User: A glutamate sits on a loop beside a helical patch rich in aromatic rings. This is the site a nanobody addresses on 6-carboxy-5,6,7,8-tetrahydropterin synthase from Parachlamydiales.

Target: MLTSPYCSEILLLVYSFGLNIMLFELEKSFRFEAGHVIVHHDGKCRNPHGHSYTLAVVLRSNTLIPSGPKANMVIDFNDLSNIVMPMIDQYLDHQWLNDTLESEAPTVEFIAKWIFEYLEPFLPSLYAITVFETHSSKVTYRKY

Starting nanobody: EVQLVESGGGLVQAGGSLRLSCVASGIKFSRRPFAWYRQPPGNERDWVATIAVVMSASADSVKGRFTVSRDNAKNTLYLQMNSLEPEDTATYYCWDFLKDIWGQGTLVTVSS

In silico complex, binder last:
């Protein structure tokens, strides 16, 4: 199967979805601790509480850096971290999200969209933001 | 009450330069993300540039010609526009990311 021309053609068809035959999806995860309250909630989230969040930042690109010290990367992961970490430090990690995000209802959906919109000007290849509120609960916000 | 007031627009010849200002009041200005948008006549608002705490970015159409900056002591956001082209003619607005609040705009007209 893997040595078959048909297997290779199927892989090319799957990966040529779009303008080019090559599509990379790059992801880096970050963690932060934050508190919030959902002011108008009809349950326990009306009381102040906190979560250990995991943030996944997903980029998509059909090109790689053509030359230089970062050749053959979508982006250097350290460069990605240098873009994302100031936002985390300023607004998210060890913060009260109602205040720093200026929202009465900083739900995980709100947080994911907020992060996407914040990062988008600095990450042209940004495809999706996923925020895990628990191990089993996540929300993904994406452009398409 | 948050208010944003743009100024510095006007008529300028192609190839010229102009600096727009946006004075913010009623908010804690430091460390706050802001953006410039523009609305060409008869068109929708287009993103021009964003400034955050440590980073800034601009649209491809103005990259290398426009620079966004801030002066936290004066609660003022700036847009330096160089090498202006007639296609840059628009009403320019500043925008507060956190409150989703817009200024009233300042008109820039670039003549050929």
């Amino acid at each position: 199967m893997l040595t078959s021309p048909y297997c290779s053609e199927i892989l090319l068809l799957v990966y040529s979805f779009g303008l080019n035959i090559m599509l990379f999806e790059l992801e880096k995860s970050f963690r932060f601790e934050a508190g919030h309250v959902i002011v108008h909630h009809d349950g326990k989230c009306r009381n102040p509480h906190g979560h250990s969040y995991t943030l996944a930042v997903v980029l998509r690109s059909n090109t790689l850096i053509p030359s230089g010290p970062k050749a053959n990367m979508v982006i250097d992961f350290n460069d990605l971290s240098n873009i994302v970490m100031p936002m985390i430090d300023q607004y998210l990690d060890h913060q009260w999200l109602n205040d720093t995000l200026e929202s009465e209802a900083p739900t995980v959906e709100f947080i994911a969209k907020w992060i996407f919109e914040y990062l988008e000007p600095f990450l042209p290849s940004l495809y999706a933001i996923t925020v895990f509120e628990t191990h089993s609960s996540k929300v993904t916000y994406r452009k398409y | 009450e948050v208010q944003l007031v743009e100024s510095g627009g006007g008529l300028v010849q192609a190839g010229g330069s102009l600096r727009l200002s946006c004075v913010a009041s009623g908010i804690k200005f430091s460390r706050r993300p802001f953006a410039w948008y523009r609305q060409p006549p008869g068109n929708e608002r287009d993103w021009v540039a964003t400034i955050a705490v440590v980073m800034s970015a601009s649209a491809d159409s103005v990259k290398g010609r426009f620079t966004v900056s801030r002066d936290n002591a004066k609660n003022t956001l700036y847009l330096q526009m160089n090498s202006l082209e007639p296609e840059d003619t628009a009403t320019y607005y500043c925008w507060d990311f956190l409150k989703d609040i817009w200024g009233q705009g300042t008109l820039v007209t670039v003549s050929s």

How are its variants judged?

Model: Each is compared with the best design so far, and all structures and outcomes are computer predictions, not measurements. Mutations are always in the nanobody, numbered sequentially rather than by an antibody scheme.

User: Met55 in CDR2 rests against the target's Ile83 and Phe122. What happens to affinity with leucine in its place?

Model: Predicted affinity falls sharply, and no reliable binding pose emerges. Branched leucine may fit less easily than flexible methionine in these surroundings.

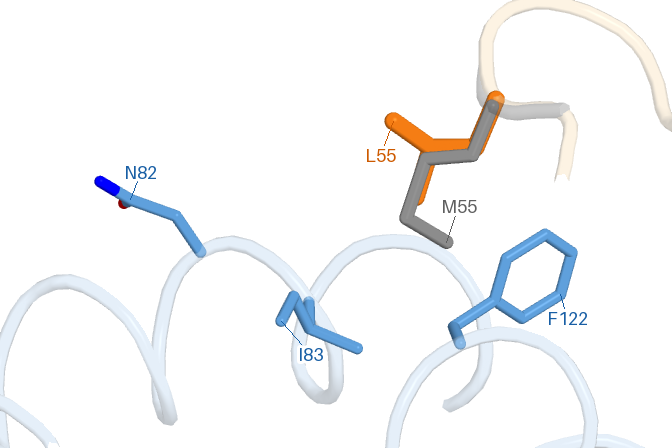
Leucine in place of Met55 (old side chain gray, new orange), overlaid on the earlier pose near the target's Ile83 and Phe122 (blue). Dashes in these pictures mark polar contacts in a single prediction; the discussion ignores those that don't recur across predictions.

User: Pro33 in CDR1 lies against the target's Tyr91 and Tyr118. Is isoleucine there an improvement?

Model: No, a large predicted regression, with an uncertain pose. Isoleucine may be too bulky beside the tyrosines.

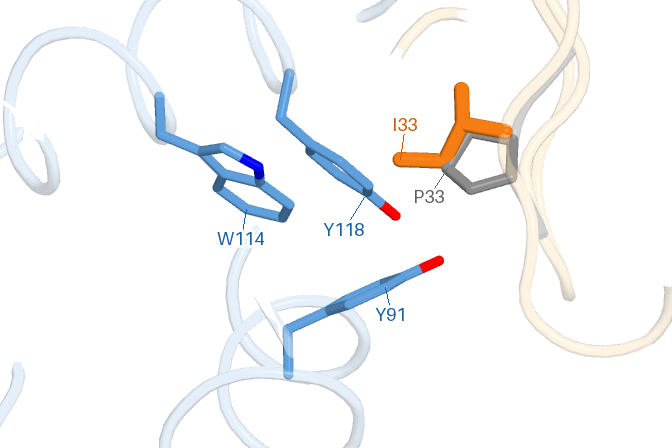
Isoleucine in place of Pro33, with the target's Tyr91, Trp114 and Tyr118.

User: Arg32 in CDR1 forms a salt bridge with the target's Glu102. Is binding worse with methionine there?

Model: Yes, it is predicted to be far worse, with no dependable pose. Methionine is long but uncharged, so losing the bridge is the likely cause.

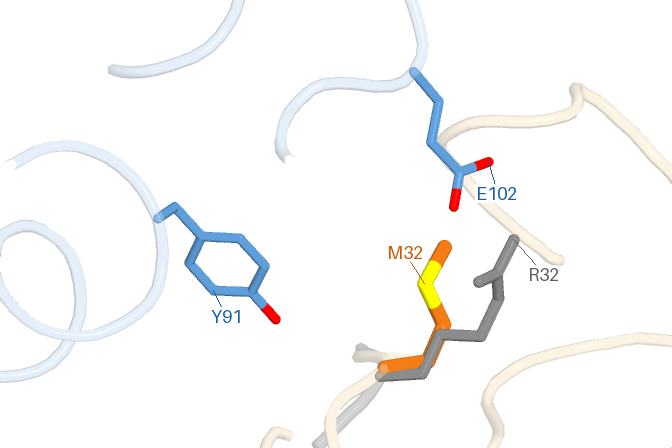
Methionine in place of Arg32, overlaid on the earlier pose near the target's Tyr91 and Glu102.

User: How does affinity respond to tryptophan in place of Met55, which touches the target's Ile83 and Phe122?

Model: Modelled affinity drops steeply, and the nanobody's placement becomes doubtful. The double ring probably needs more room than is available.

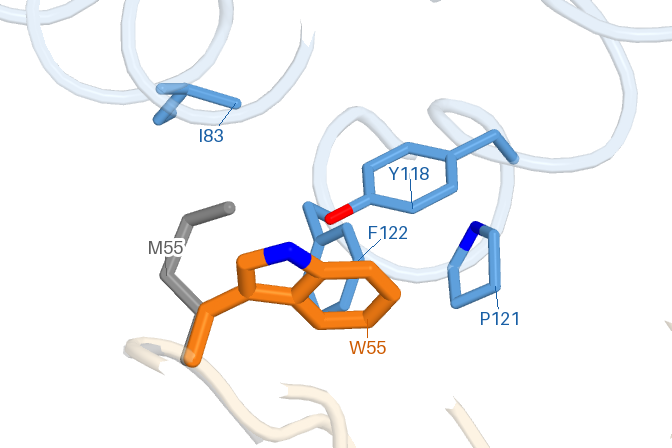
Tryptophan in place of Met55, overlaid on the earlier pose near the target's Ile83 and Phe122.

User: Ser56 in CDR2 only grazes the target's Phe122. Does asparagine there improve binding?

Model: No, the prediction is a major regression without a trustworthy pose. So faint a contact does not explain the loss.

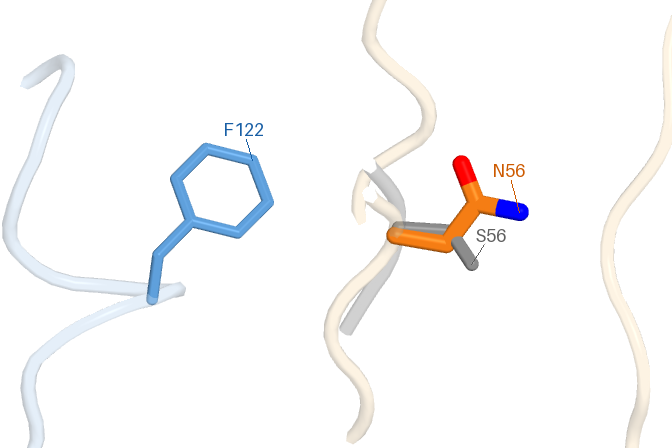
Asparagine in place of Ser56, overlaid on the earlier pose near the target's Phe122.

User: Does threonine in place of that same Ser56 make a worse binder?

Model: No, it is predicted to bind better, and this variant becomes the best design so far. Thr56 still only brushes the target's Phe122, so contacts leave the gain unexplained. Its branched side chain may steady the loop.

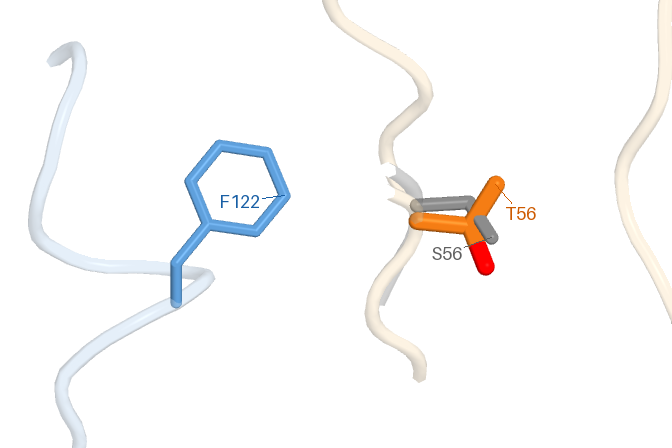
Threonine in place of Ser56, with the target's Phe122.

User: With Thr56 present, Met55 still meets the target's Ile83 and Phe122. What does leucine in its place do to affinity now?

Model: Predicted affinity rises, and Leu55 is carried forward. It touches the same two hydrophobic residues. The identical mutation fares badly beside Ser56, so the neighbor may determine how well leucine sits.

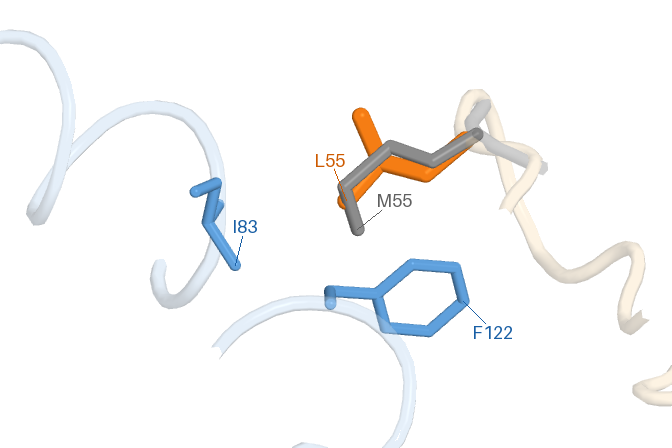
Leucine in place of Met55, with the target's Ile83 and Phe122.

User: Thr50 in CDR2 now contacts the target's Pro121 and Phe122. Is phenylalanine there an improvement?

Model: No, computed binding regresses badly, with no convincing pose. A ring probably crowds a spot where compact threonine already reaches the target.

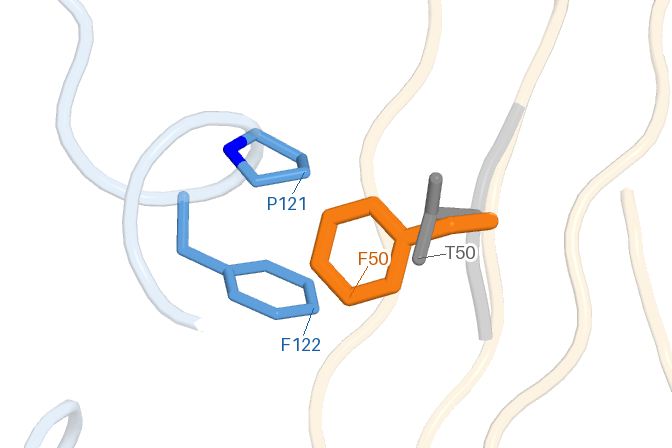
Phenylalanine in place of Thr50, overlaid on the earlier pose near the target's Pro121 and Phe122.

User: Phe97 in CDR3 nestles against the target's Trp114, Glu117 and Tyr118. Is tryptophan worse there?

Model: Yes, it is expected to bind much worse, and the pose is unreliable. The space may suit only a single ring.

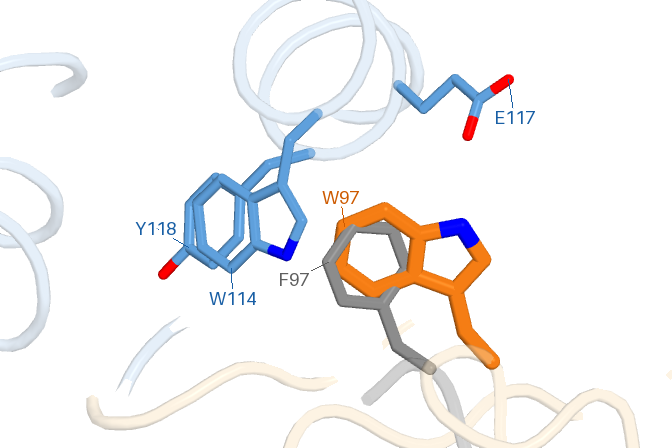
Tryptophan in place of Phe97, with the target's Trp114, Glu117 and Tyr118.

User: Val53 in CDR2 leans on the target's Pro86 and Gln90. Where does affinity go with proline in its place?

Model: Predicted affinity falls a long way. Pro53 loses the target's Pro86 and only skims Gln90, Tyr91 and Tyr118. Its constrained backbone may bend the loop out of close contact.

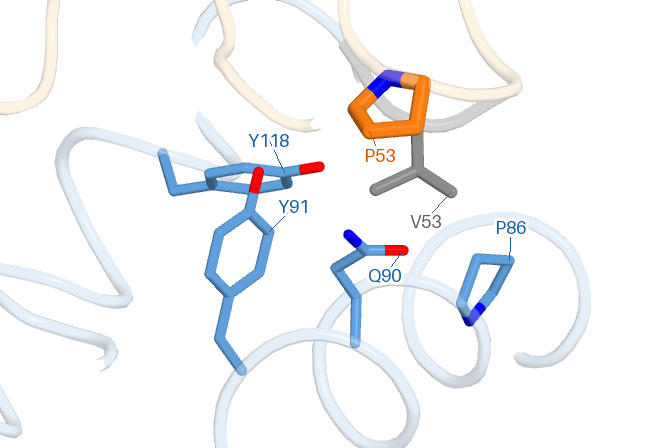
Proline in place of Val53, with the target's Pro86, Gln90, Tyr91 and Tyr118.

User: Does glutamine in place of Arg32, the partner of the target's Glu102, improve binding?

Model: No, it is a large modelled regression with no settled pose. Glutamine can form hydrogen bonds but is neutral, like methionine, which suggests that the charge matters.

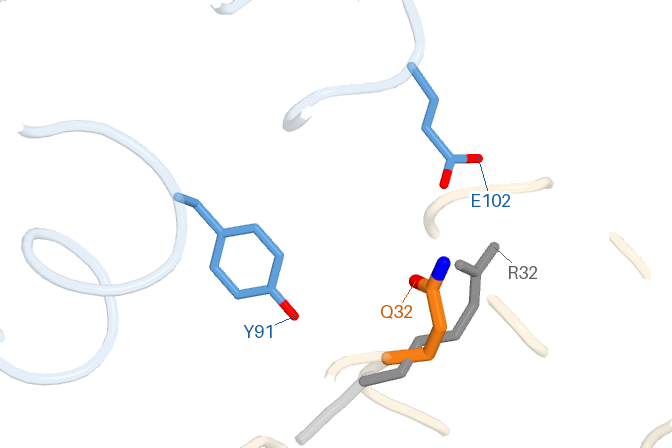
Glutamine in place of Arg32, overlaid on the earlier pose near the target's Tyr91 and Glu102.

User: Is the nanobody worse with threonine in place of Pro33, against the target's Tyr91 and Tyr118?

Model: Yes, predicted binding is much worse, and the pose is unclear. A hydroxyl may be poorly satisfied against these rings.

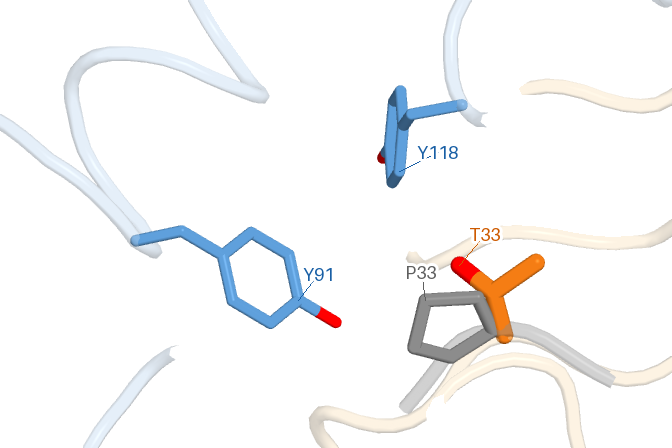
Threonine in place of Pro33, with the target's Tyr91 and Tyr118.

User: Ala52 in CDR2 tucks against the target's Tyr118 and Phe122. What does glutamate there do to affinity?

Model: Computed affinity plunges, leaving no credible pose. Glutamate probably forces both bulk and charge into a tight aromatic space.

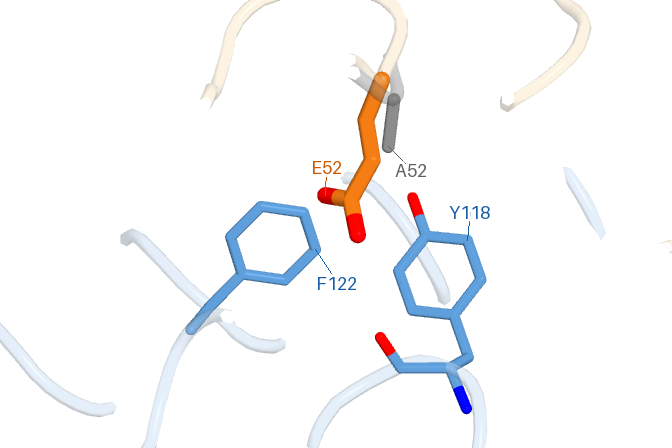
Glutamate in place of Ala52, overlaid on the earlier pose near the target's Tyr118 and Phe122.

User: Is histidine an improvement in place of Phe97, beside the target's Trp114, Glu117 and Tyr118?

Model: No, a severe regression is predicted, with the pose in doubt. A smaller, more polar ring probably cannot match phenylalanine's hydrophobic contact.

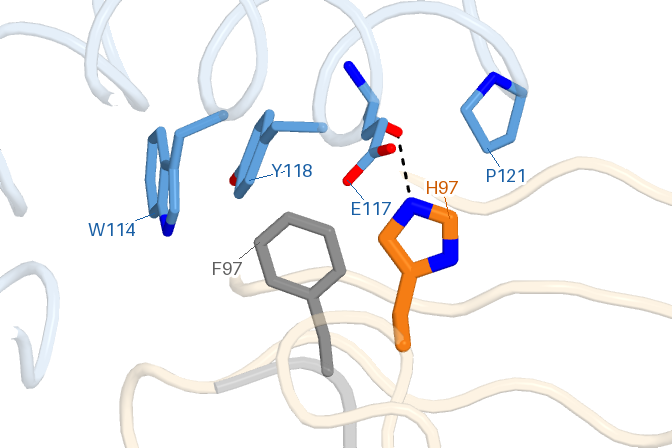
Histidine in place of Phe97, with the target's Trp114, Glu117 and Tyr118.

User: Pro33 touches the target's Tyr91 and Tyr118, while Leu98 in CDR3 touches its Glu102 and Trp114. Is binding worse with valine in place of Pro33 and phenylalanine in place of Leu98?

Model: No, it is predicted to be better, and both mutations join the best design so far. Val33 keeps only Tyr118, while Phe98 retains Glu102 and Trp114 and adds Tyr91. Elsewhere, the nanobody's Arg31 loses a hydrogen bond to the target's Gln90, and Val53 loses contact with Pro86. Valine is smaller than isoleucine and lacks threonine's hydroxyl, and the new ring may take over at Tyr91, but neither mutation can be credited alone.

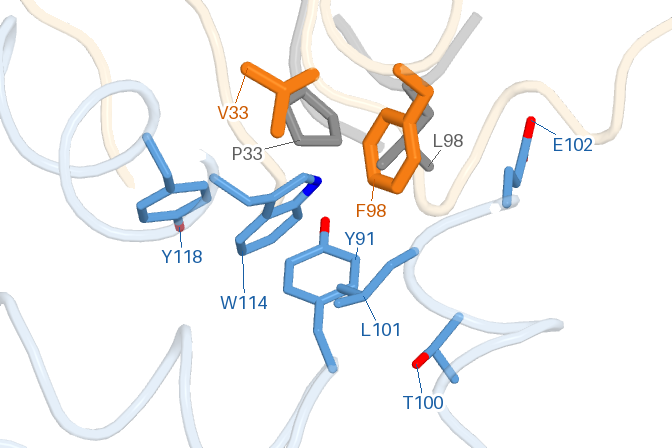
Valine in place of Pro33 and phenylalanine in place of Leu98, with the target's Tyr91, Glu102, Trp114 and Tyr118.

User: Lys28 in CDR1 has no lasting target contact, and Ala52 meets the target's Tyr118 and Phe122. What happens to affinity with arginine in place of Lys28 and serine in place of Ala52?

Model: Predicted affinity holds about steady, so neither is kept. Arg28 also makes no stable contact. Ser52 keeps both rings and hydrogen-bonds to Tyr118, while the nanobody's Thr50 regains contact with Phe122. Serine seems small enough to fit, though the cost of burying its hydroxyl may offset the new bond.

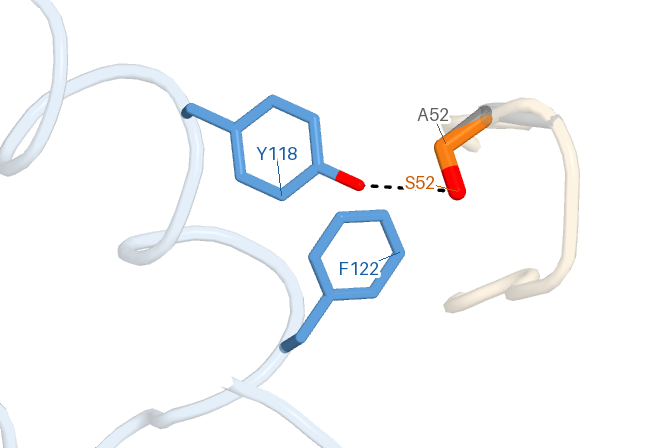
Serine in place of Ala52, with the target's Tyr118 and Phe122.

User: Arg31 in CDR1 makes a backbone hydrogen bond with the target's Tyr91. Is threonine in its place an improvement, together with lysine in place of Ala52, beside the target's Tyr118 and Phe122?

Model: No, the prediction is a large regression with no reliable pose. Long, charged lysine may clash as glutamate seems to, but the two effects cannot be separated.

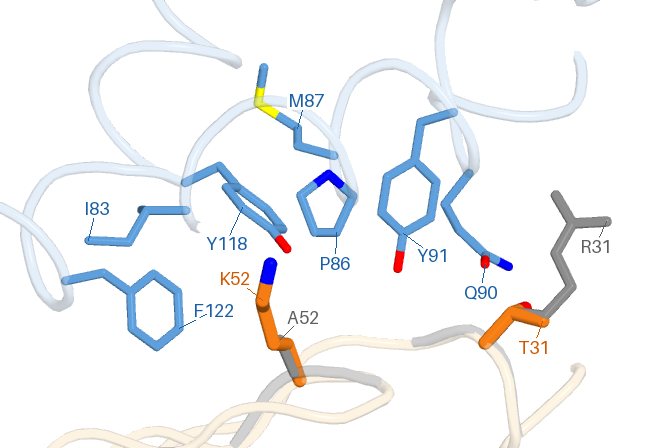
Threonine in place of Arg31 and lysine in place of Ala52, overlaid on the earlier pose near the target's Gln90, Tyr91, Tyr118 and Phe122.

User: Which design is best overall, and what does this target want?

Model: The one with Val33, Leu55, Thr56 and Phe98, which has a confident modelled interface and is predicted to bind far better than the start.

Final nanobody: EVQLVESGGGLVQAGGSLRLSCVASGIKFSRRVFAWYRQPPGNERDWVATIAVVLTASADSVKGRFTVSRDNAKNTLYLQMNSLEPEDTATYYCWDFFKDIWGQGTLVTVSS

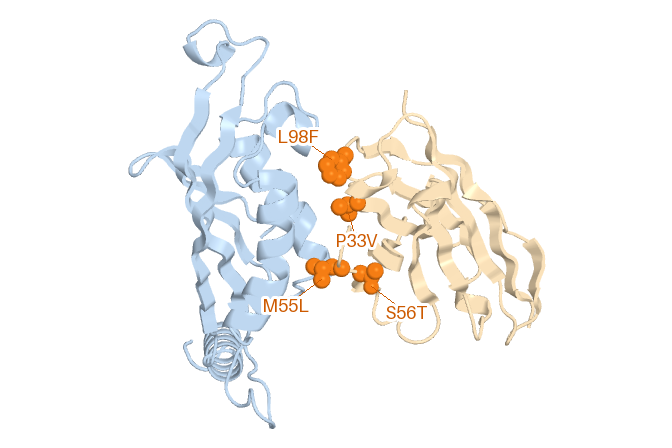
The final complex, with the target pale blue, the nanobody pale orange and the changed side chains as orange spheres.

The predictions favor a close hydrophobic fit anchored by a positive charge, the nanobody's Arg32 facing the target's Glu102. They favor Phe97 against the target's Trp114, Glu117 and Tyr118, and Val33 paired with Phe98 to cover Tyr118 and Tyr91.

In CDR2, they favor compact Thr50 at the target's Pro121, alanine or serine at 52 against Tyr118 and Phe122, Val53 at Gln90, and Leu55 against Ile83 and Phe122, provided Thr56 accompanies it.

They disfavor neutral replacements at nanobody position 32, isoleucine or threonine at 33, large rings at 50 or 55, long charged side chains at 52, proline at 53, asparagine at 56, and a larger or more polar ring at 97.